Side-chain changes in a minibinder for L-threonylcarbamoyladenylate synthase

The target is L-threonylcarbamoyladenylate synthase from Bacillota, an enzyme involved in tRNA modification. The site comprises its N-terminal segment, the following helix and neighbouring residues from later in the chain.

Target sequence: MYTVSVEKDAIEQVAKLVSDSRVVAFPTETVFGLGVKFGSYQALEALYDLKHRDRGKAISMMISKAEDIEKYAYVSEIAKKIITAFMPGMITIILKKRPEIDDYFTASLNTIGIRIPDDPFVLSLLDMTGPMLVTSANLSGEDSLVDDKAVMKVFNGKIPLIVKGESVSKRASTIVDLSKGKVEILRIGDISKEQIAEVIK

The binder is an 86-residue helical protein that faces the site with its first two helices.

Starting binder sequence: SKEDEARLQDLFQEQIKVVSKDFKVFTAFMEALEGVAEVEKEGIEDPEEFFQKAAGKWREAFKKHAPDQPELLAKLIPQIRKVVLN

Predicted complex (target, then binder):
């Protein structure tokens, strides 16, 4: 397989590949992402195979609009506060999934991880494709990659397209589990425990 | 060969600025890249046979997606031939 890099102005072409069930790599405000169309069985299988990722480890969903979260998950009062304060931004929240959402796309879990990225390119891409499942652009167990040249070095010949660019934060997003009626921080990125505690007071 | 694959990779990357300007041409281009990769998996040792099959994938993709835009294809096929047969 041949891998090509494109500039961000080729966003329609990127969206076409995503809509055609292909894996694409692109910069985000945190780390470089690998993304597929949400709802594509073929693309999700390809993404797990590509990363050598444990099928029990869910991949978070990116969406472009906070009002769309309720289409996929139940949103508690605490979740509303966190969404209002930090989304769009460098946070992923884990919520109880609505039963209409096929468990296949959530690693057979009754929860779903959701993020709204604060990145104009990614938001525009999501507007074109709908929801995407996005994970860090690295092989499982290795460090996250932050620019297109590093991603090309690892994924050349394995995916069709890499969007040129460099991620800003260089840390993966903060992950907060809100699915169990309490606030549980699973990973700390650039949004701190203190910032979260202040919001939920 | 691995060296030919790397040279083809460089050739294809050089075209992206032109290719990404037109949606039909981009679609044909990406389908053709996938087609060439399939031909590579066949393990063809004869460079002329490989070239003819690879060129066939390019012609099929452009006939399907960009039949009214033959200019890139006309420039690219001779360059693919040069890589594969040199």
């Amino acid at each position: 397989m041949y891998t090509v890099s494109v500039e961000k102005d080729a966003i329609e072409q990127v969206a076409k590949l995503v809509s055609d069930s292909r894996v694409v790599a692109f910069p985000t405000e945190t780390v470089f992402g690998l993304g597929v169309k949400f709802g594509s069985y073929q693309a999700l299988e390809a993404l797990y195979d590509l990363k050598h990722r444990d099928r029990g480890k869910a991949i978070s969903m990116m969406i472009s609009k906070a009002e769309d979260i309720e289409k996929y998950a139940y949103v508690s009062e605490i979740a509303k506060k966190i969404i209002t304060a930090f989304m769009p931004g460098m946070i992923t929240i884990i919520l109880k999934k609505r039963p209409e959402i096929d468990d296949y796309f959530t690693a057979s879990l009754n929860t779903i991880g959701i993020r709204i990225p604060d990145d104009p390119f990614v938001l525009s891409l999501l507007d074109m494709t709908g929801p995407m499942l996005v994970t860090s652009a690295n092989l499982s167990g290795e460090d996250s990659l932050v620019d297109d040249k590093a991603v090309m070095k690892v994924f050349n010949g394995k995916i069709p397209l890499i969007v040129k660019g460099e991620s800003v934060s260089k840390r993966a997003s903060t992950i907060v589990d809100l699915s169990k009626g309490k606030v549980e921080i699973l990973r700390i990125g650039d949004i701190s425990k203190e910032q979260i505690a202040e919001v939920i007071k | 060969s691995k060296e030919d694959e790397a040279r083809l990779q460089d050739l294809f990357q050089e075209q992206i600025k032109v290719v990404s300007k037109d949606f039909k041409v981009f679609t044909a281009f990406m389908e053709a890249l996938e087609g060439v990769a399939e031909v590579e998996k066949e393990g063809i040792e004869d460079p002329e046979e490989f070239f003819q099959k690879a060129a066939g994938k390019w012609r099929e993709a452009f006939k399907k997606h960009a039949p009214d835009q033959p200019e890139l294809l006309a420039k690219l096929i001779p360059q693919i031939r040069k890589v594969v047969l040199n």

All structures and outcomes here are computed, with nothing measured in a laboratory. Each mutant is made from and compared with the incumbent, the best design so far.

1. What happens on changing binder methionine 30 to serine? Prediction: Computed affinity decreases sharply. Met30, in helix 2, rests against target Val4 and Pro160, whereas serine only grazes target Leu17. Two contacts form elsewhere, but they apparently cannot replace a long nonpolar side chain on this hydrophobic patch.

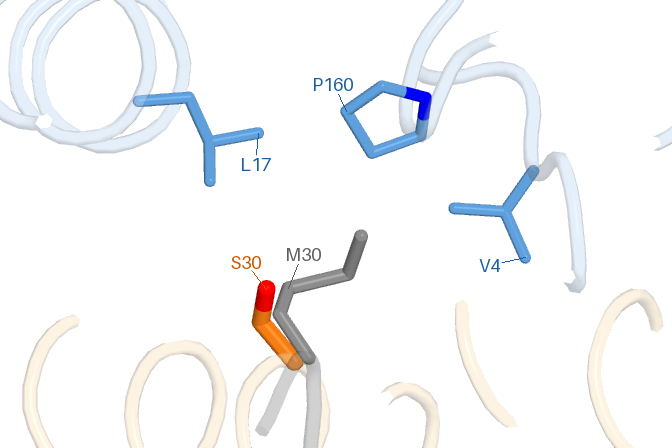
Methionine 30 to serine, with the old side chain gray, the new one orange, and target Val4, Leu17 and Pro160 blue. Only one of the repeated predictions is pictured each time, with dashes for its possible hydrogen bonds; the text counts only contacts that most of the models share.

2. What about leucine 8 to phenylalanine together with alanine 37 to aspartate? Prediction: Modelled binding is essentially unchanged, and neither change is kept. Position 8, in helix 1, meets target Tyr2 either way. Asp37, in helix 2, gains packing and a backbone hydrogen bond at target Met1, while binder Gln9, Leu33 and Val36 lose their packing against Tyr2. The gains and losses may cancel.

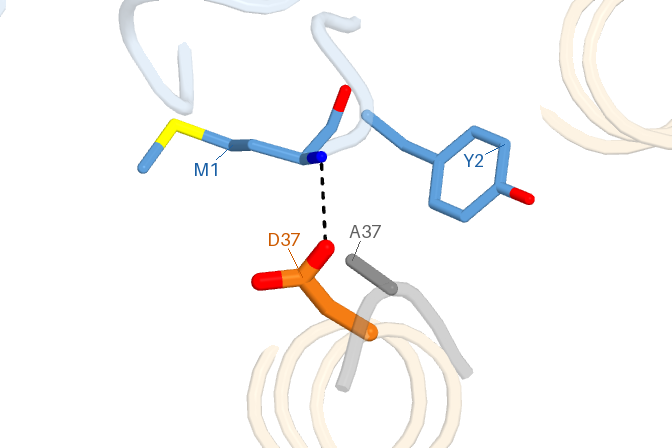
Alanine 37 to aspartate, beside target Met1 and Tyr2.

3. How does phenylalanine 29 to aspartate fare? Prediction: It is expected to diminish binding greatly. Phe29, in helix 2, only brushes target Val4, and the mutant cannot be placed reliably on the target. So light a contact does not explain the loss. Perhaps the ring supports the binder's own hydrophobic packing, where a charge would be costly.

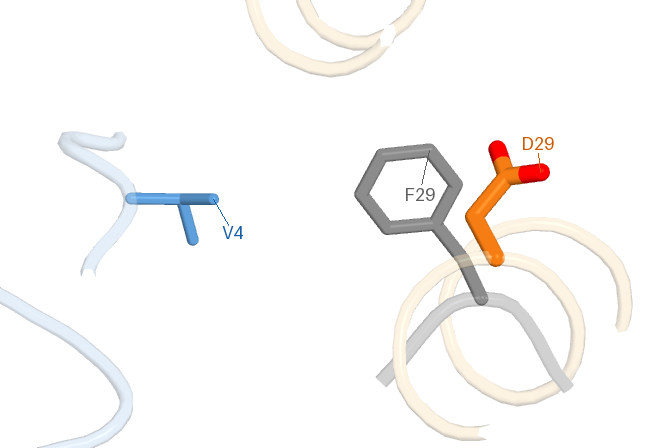
Phenylalanine 29 to aspartate, with target Val4.

4. What follows from changing glutamate 5 to histidine? Prediction: Modelled binding is stronger, and this mutant becomes the incumbent. Glu5, early in helix 1, scarcely reaches target Tyr2. Histidine lies against that tyrosine and hydrogen-bonds to it, and binder Ala37 also closes in on it. The benefit could come from these contacts or from removing a negative charge beside the ring.

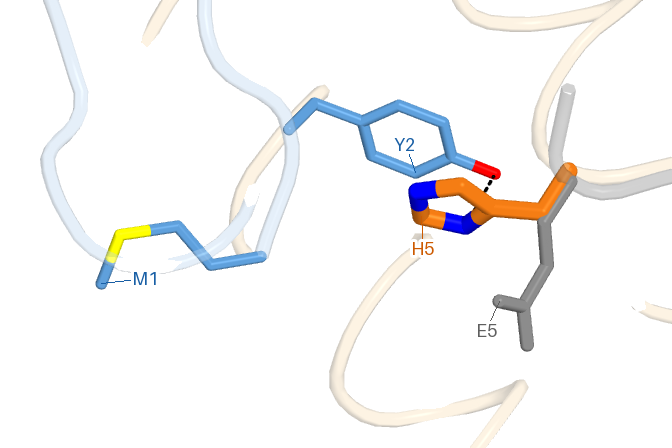
Glutamate 5 to histidine, near target Met1 and Tyr2.

5. What is the effect of phenylalanine 23 to leucine? Prediction: Computed affinity increases, so Leu23 is carried forward. This helix 2 position shifts from target Glu12 and Gln13 to Gln13 and Lys16, while binder Met30 gains contact with target Leu17. The smaller side chain may let the two helices settle together more snugly.

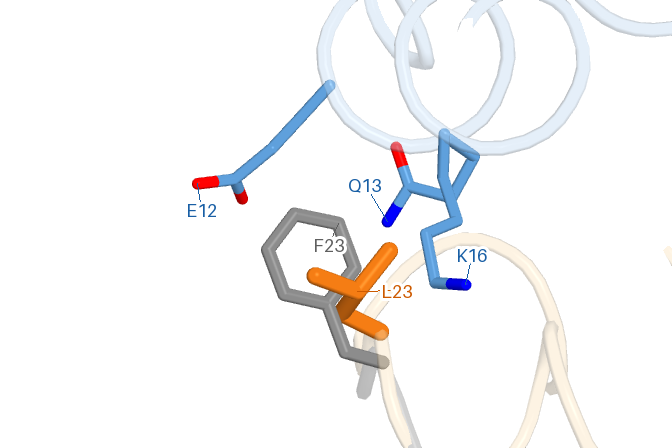
Phenylalanine 23 to leucine, with target Glu12, Gln13 and Lys16.

6. What comes of pairing isoleucine 16 to threonine with proline 78 to glutamate? Prediction: The pair is expected to boost binding, and both changes join the incumbent. In helix 1, Thr16 keeps isoleucine's contact with target Val4 but gives up Val6. Binder Phe26 now reaches Val6, and binder Phe29 rests on Val4. Position 78, in helix 4, makes no lasting target contact either way, though replacing proline could steady that helix. Neither change can be credited alone.

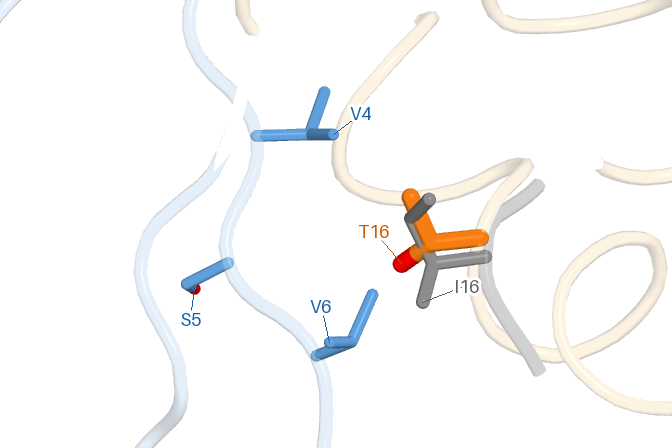
Isoleucine 16 to threonine, alongside target Val4, Ser5 and Val6.

7. How does leucine 23 to lysine fare? Prediction: Modelled binding is weaker, so leucine stays. Leu23 sits against target Gln13 and Lys16, whereas lysine only skims them and Glu12. Lost nonpolar packing is a likely cause, possibly compounded by a positive charge near Lys16.

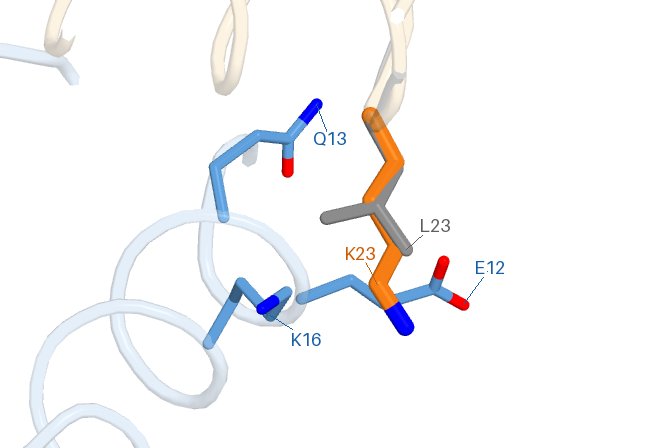
Leucine 23 to lysine, with target Glu12, Gln13 and Lys16.

8. What about leucine 8 to valine together with glutamate 34 to tyrosine? Prediction: Computed affinity decreases, and both changes are dropped. Val8 still meets target Tyr2, but binder His5 loses its hydrogen bond there. In helix 2, Tyr34 trades a salt bridge with target Arg22 for packing against Arg22 and Pro160. Either the bulky tyrosine or the shorter valine, which suits helices less well, could be responsible.

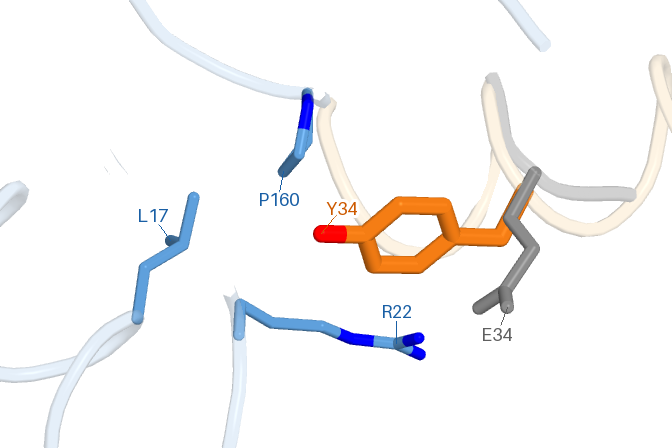
Glutamate 34 to tyrosine, near target Leu17, Arg22 and Pro160.

9. What happens on changing glutamate 40 to isoleucine? Prediction: Expected binding is reduced. Glu40, in helix 2, both lies against target Tyr2 and hydrogen-bonds to it. Isoleucine keeps only the packing, and binder Phe29 loses contact with target Val4. This suggests that a polar partner for the tyrosine is useful here.

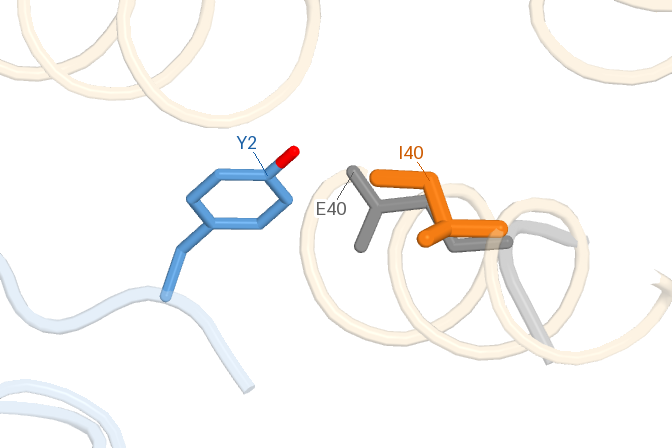
Glutamate 40 to isoleucine, beside target Tyr2.

10. What is the effect of phenylalanine 12 to aspartate? Prediction: Modelled binding is much weaker. Phe12, in helix 1, presses against target Tyr2, while aspartate finds no consistent partner. Binder Gln9 also loses its hydrogen bond to the target Thr3 backbone, and binder Thr16 and Met30 part from target Val4 and Leu17, respectively. The spread of these losses suggests that the ring helps seat the whole interface.

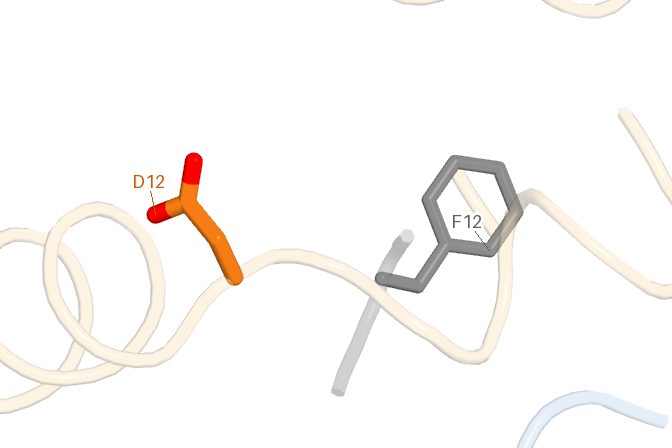
Phenylalanine 12 to aspartate, with the old binder overlaid on the new pose.

11. What follows from changing threonine 27 to isoleucine? Prediction: Computed affinity stays about level, and threonine is retained. Thr27, in helix 2, hardly touches target Lys16, while isoleucine leans on it. Extra contact with a flexible, probably exposed lysine may be worth little.

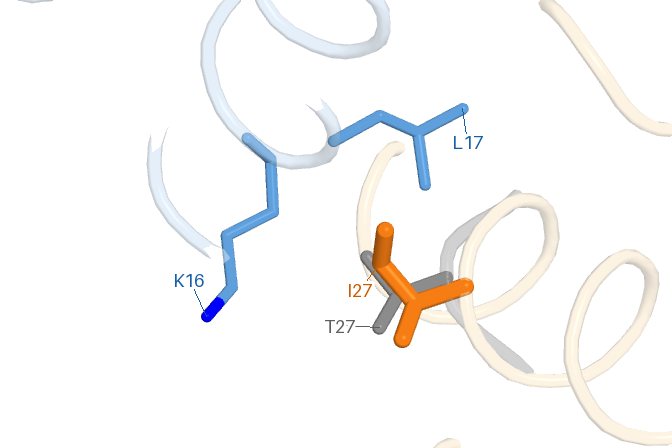
Threonine 27 to isoleucine, near target Lys16 and Leu17.

12. How does histidine 5 to serine fare? Prediction: Expected binding is about the same, and His5 remains in the incumbent. Serine gives up both the hydrogen bond and the packing with target Tyr2. Since these prove dispensable, the earlier gain at this position may owe more to removing glutamate than to adding histidine.

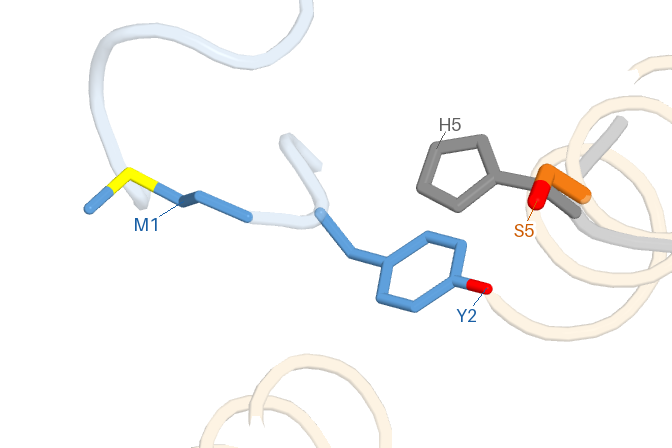
Histidine 5 to serine, with target Met1 and Tyr2.

13. What about glutamate 34 to lysine? Prediction: Modelled binding is practically unchanged, so glutamate stays. The salt bridge with target Arg22 disappears, leaving only a glancing contact. Tolerance of a reversed charge suggests that the bridge contributes little, and that its loss alone is unlikely to explain mutant 8.

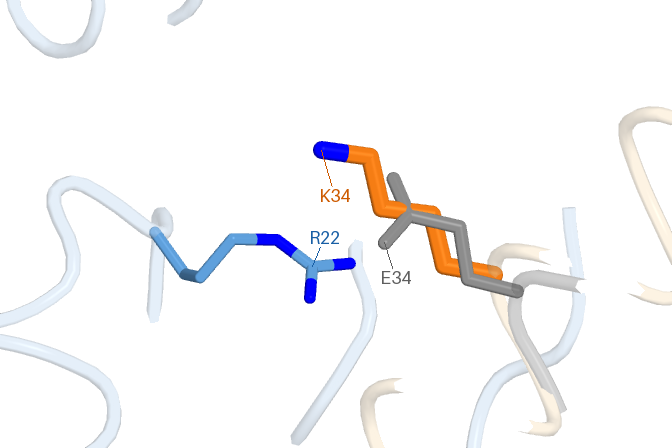
Glutamate 34 to lysine, beside target Arg22.

14. What happens on changing leucine 33 to valine? Prediction: Computed affinity hardly moves, and the incumbent stands. Both side chains reach target Tyr2 from helix 2, although binder Val36 loses its contact with that ring. A smaller hydrophobic residue appears sufficient here.

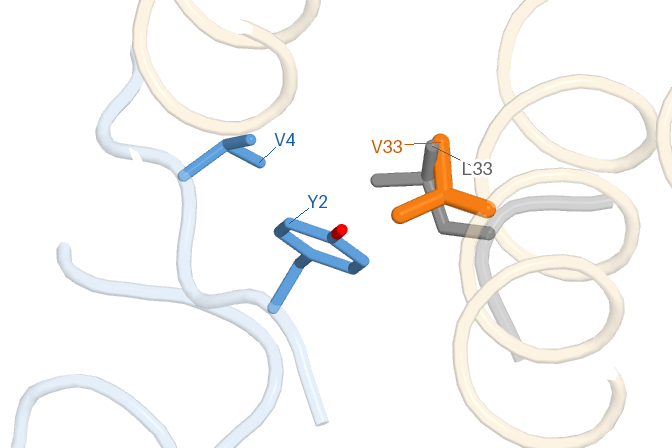
Leucine 33 to valine, with target Tyr2 and Val4.

15. What comes of pairing lysine 21 to arginine with phenylalanine 26 to methionine? Prediction: Together they are expected to diminish binding, and neither is kept. Position 21, in helix 1, only brushes target Gln13 either way. Phe26, in helix 2, spans target Val6, Gln13, Leu17 and Leu161, of which methionine retains just Gln13. Binder Leu23 also shifts from target Lys16 to Glu12, and binder Phe29 leaves target Val4. Removing the ring from this hydrophobic patch is the likelier cause, though the changes are not tested separately.

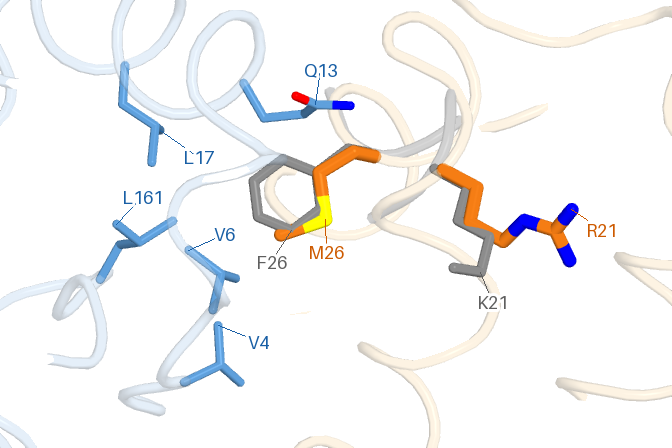
Phenylalanine 26 to methionine and lysine 21 to arginine, with target Val4, Val6, Gln13, Leu17 and Leu161.

16. What is the effect of phenylalanine 12 to arginine? Prediction: Modelled binding is reduced. Arginine still lies against target Tyr2, but binder His5 and Leu8 lose their contacts with it. The long chain and flat guanidinium group may partly imitate phenylalanine, which would explain a milder penalty than aspartate's.

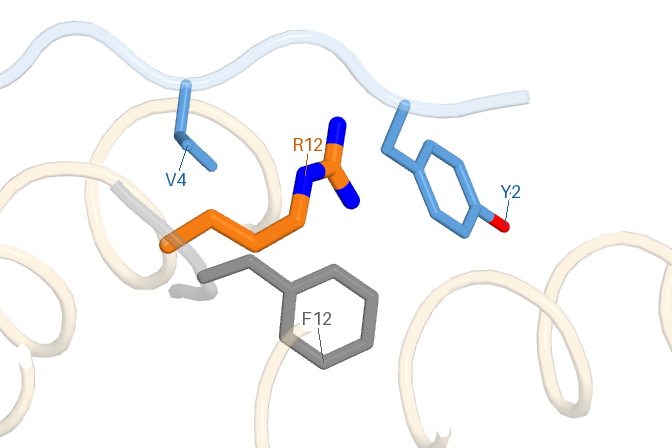
Phenylalanine 12 to arginine, near target Tyr2 and Val4.

17. How does glutamine 9 to tryptophan fare? Prediction: Expected affinity is roughly unchanged, and glutamine is retained. From helix 1, both residues touch target Tyr2 and hydrogen-bond to the target Thr3 backbone. Tryptophan also reaches target Met152, but binder Phe29 loses contact with target Val4, possibly offsetting that gain.

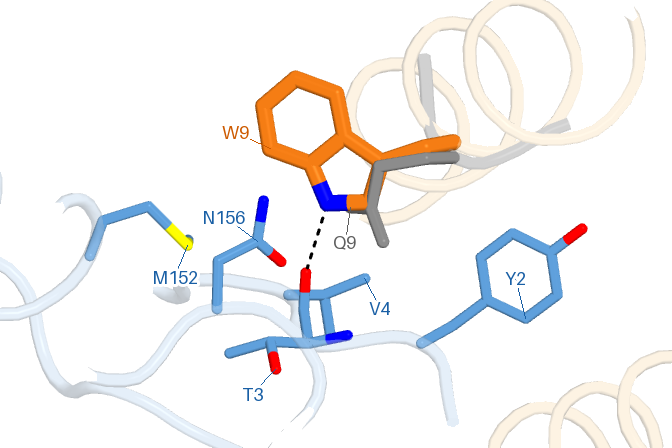
Glutamine 9 to tryptophan, with target Tyr2, Thr3, Val4, Met152 and Asn156.

The best design overall is mutant 6, whose predicted binding is much stronger than the starting design's, with a confidently modelled interface. It carries glutamate 5 to histidine, isoleucine 16 to threonine, phenylalanine 23 to leucine and proline 78 to glutamate.

Final binder sequence: SKEDHARLQDLFQEQTKVVSKDLKVFTAFMEALEGVAEVEKEGIEDPEEFFQKAAGKWREAFKKHAPDQPELLAKLIEQIRKVVLN

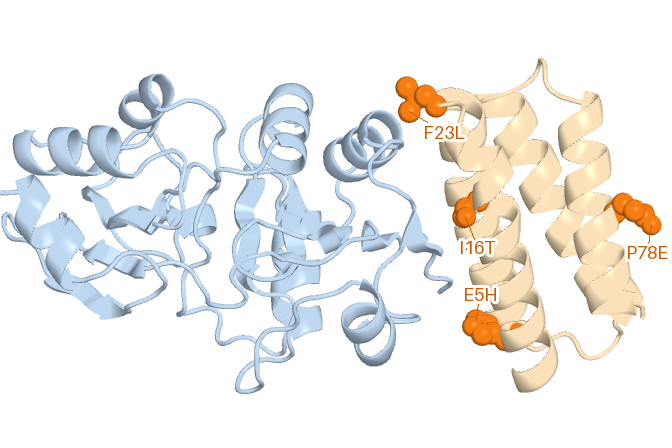
The final complex, with the target pale blue, the binder pale orange and the side chains that differ from the start as orange spheres.

What does this target want from a binder? The predictions favor enclosing target Tyr2 and covering the hydrophobic patch formed by target Val4, Val6, Leu17, Pro160 and Leu161. At the tyrosine, they favor an aromatic ring at binder position 12 and a hydrogen-bonding partner such as Glu40. Over the patch, they favor large nonpolar binder residues: Met30, Phe29 and probably Phe26. Against the target helix, leucine at binder position 23 is preferred to phenylalanine or lysine. Histidine or serine serves at binder position 5, where glutamate looks less suitable, while Thr16 and Glu78 are supported only as a pair.

Binder positions 9, 27, 33 and 34 each tolerate the single change tried, so an added contact or a salt bridge need not raise predicted affinity. The predictions argue most strongly against aspartate at binder positions 12 or 29, and against a small polar side chain at position 30.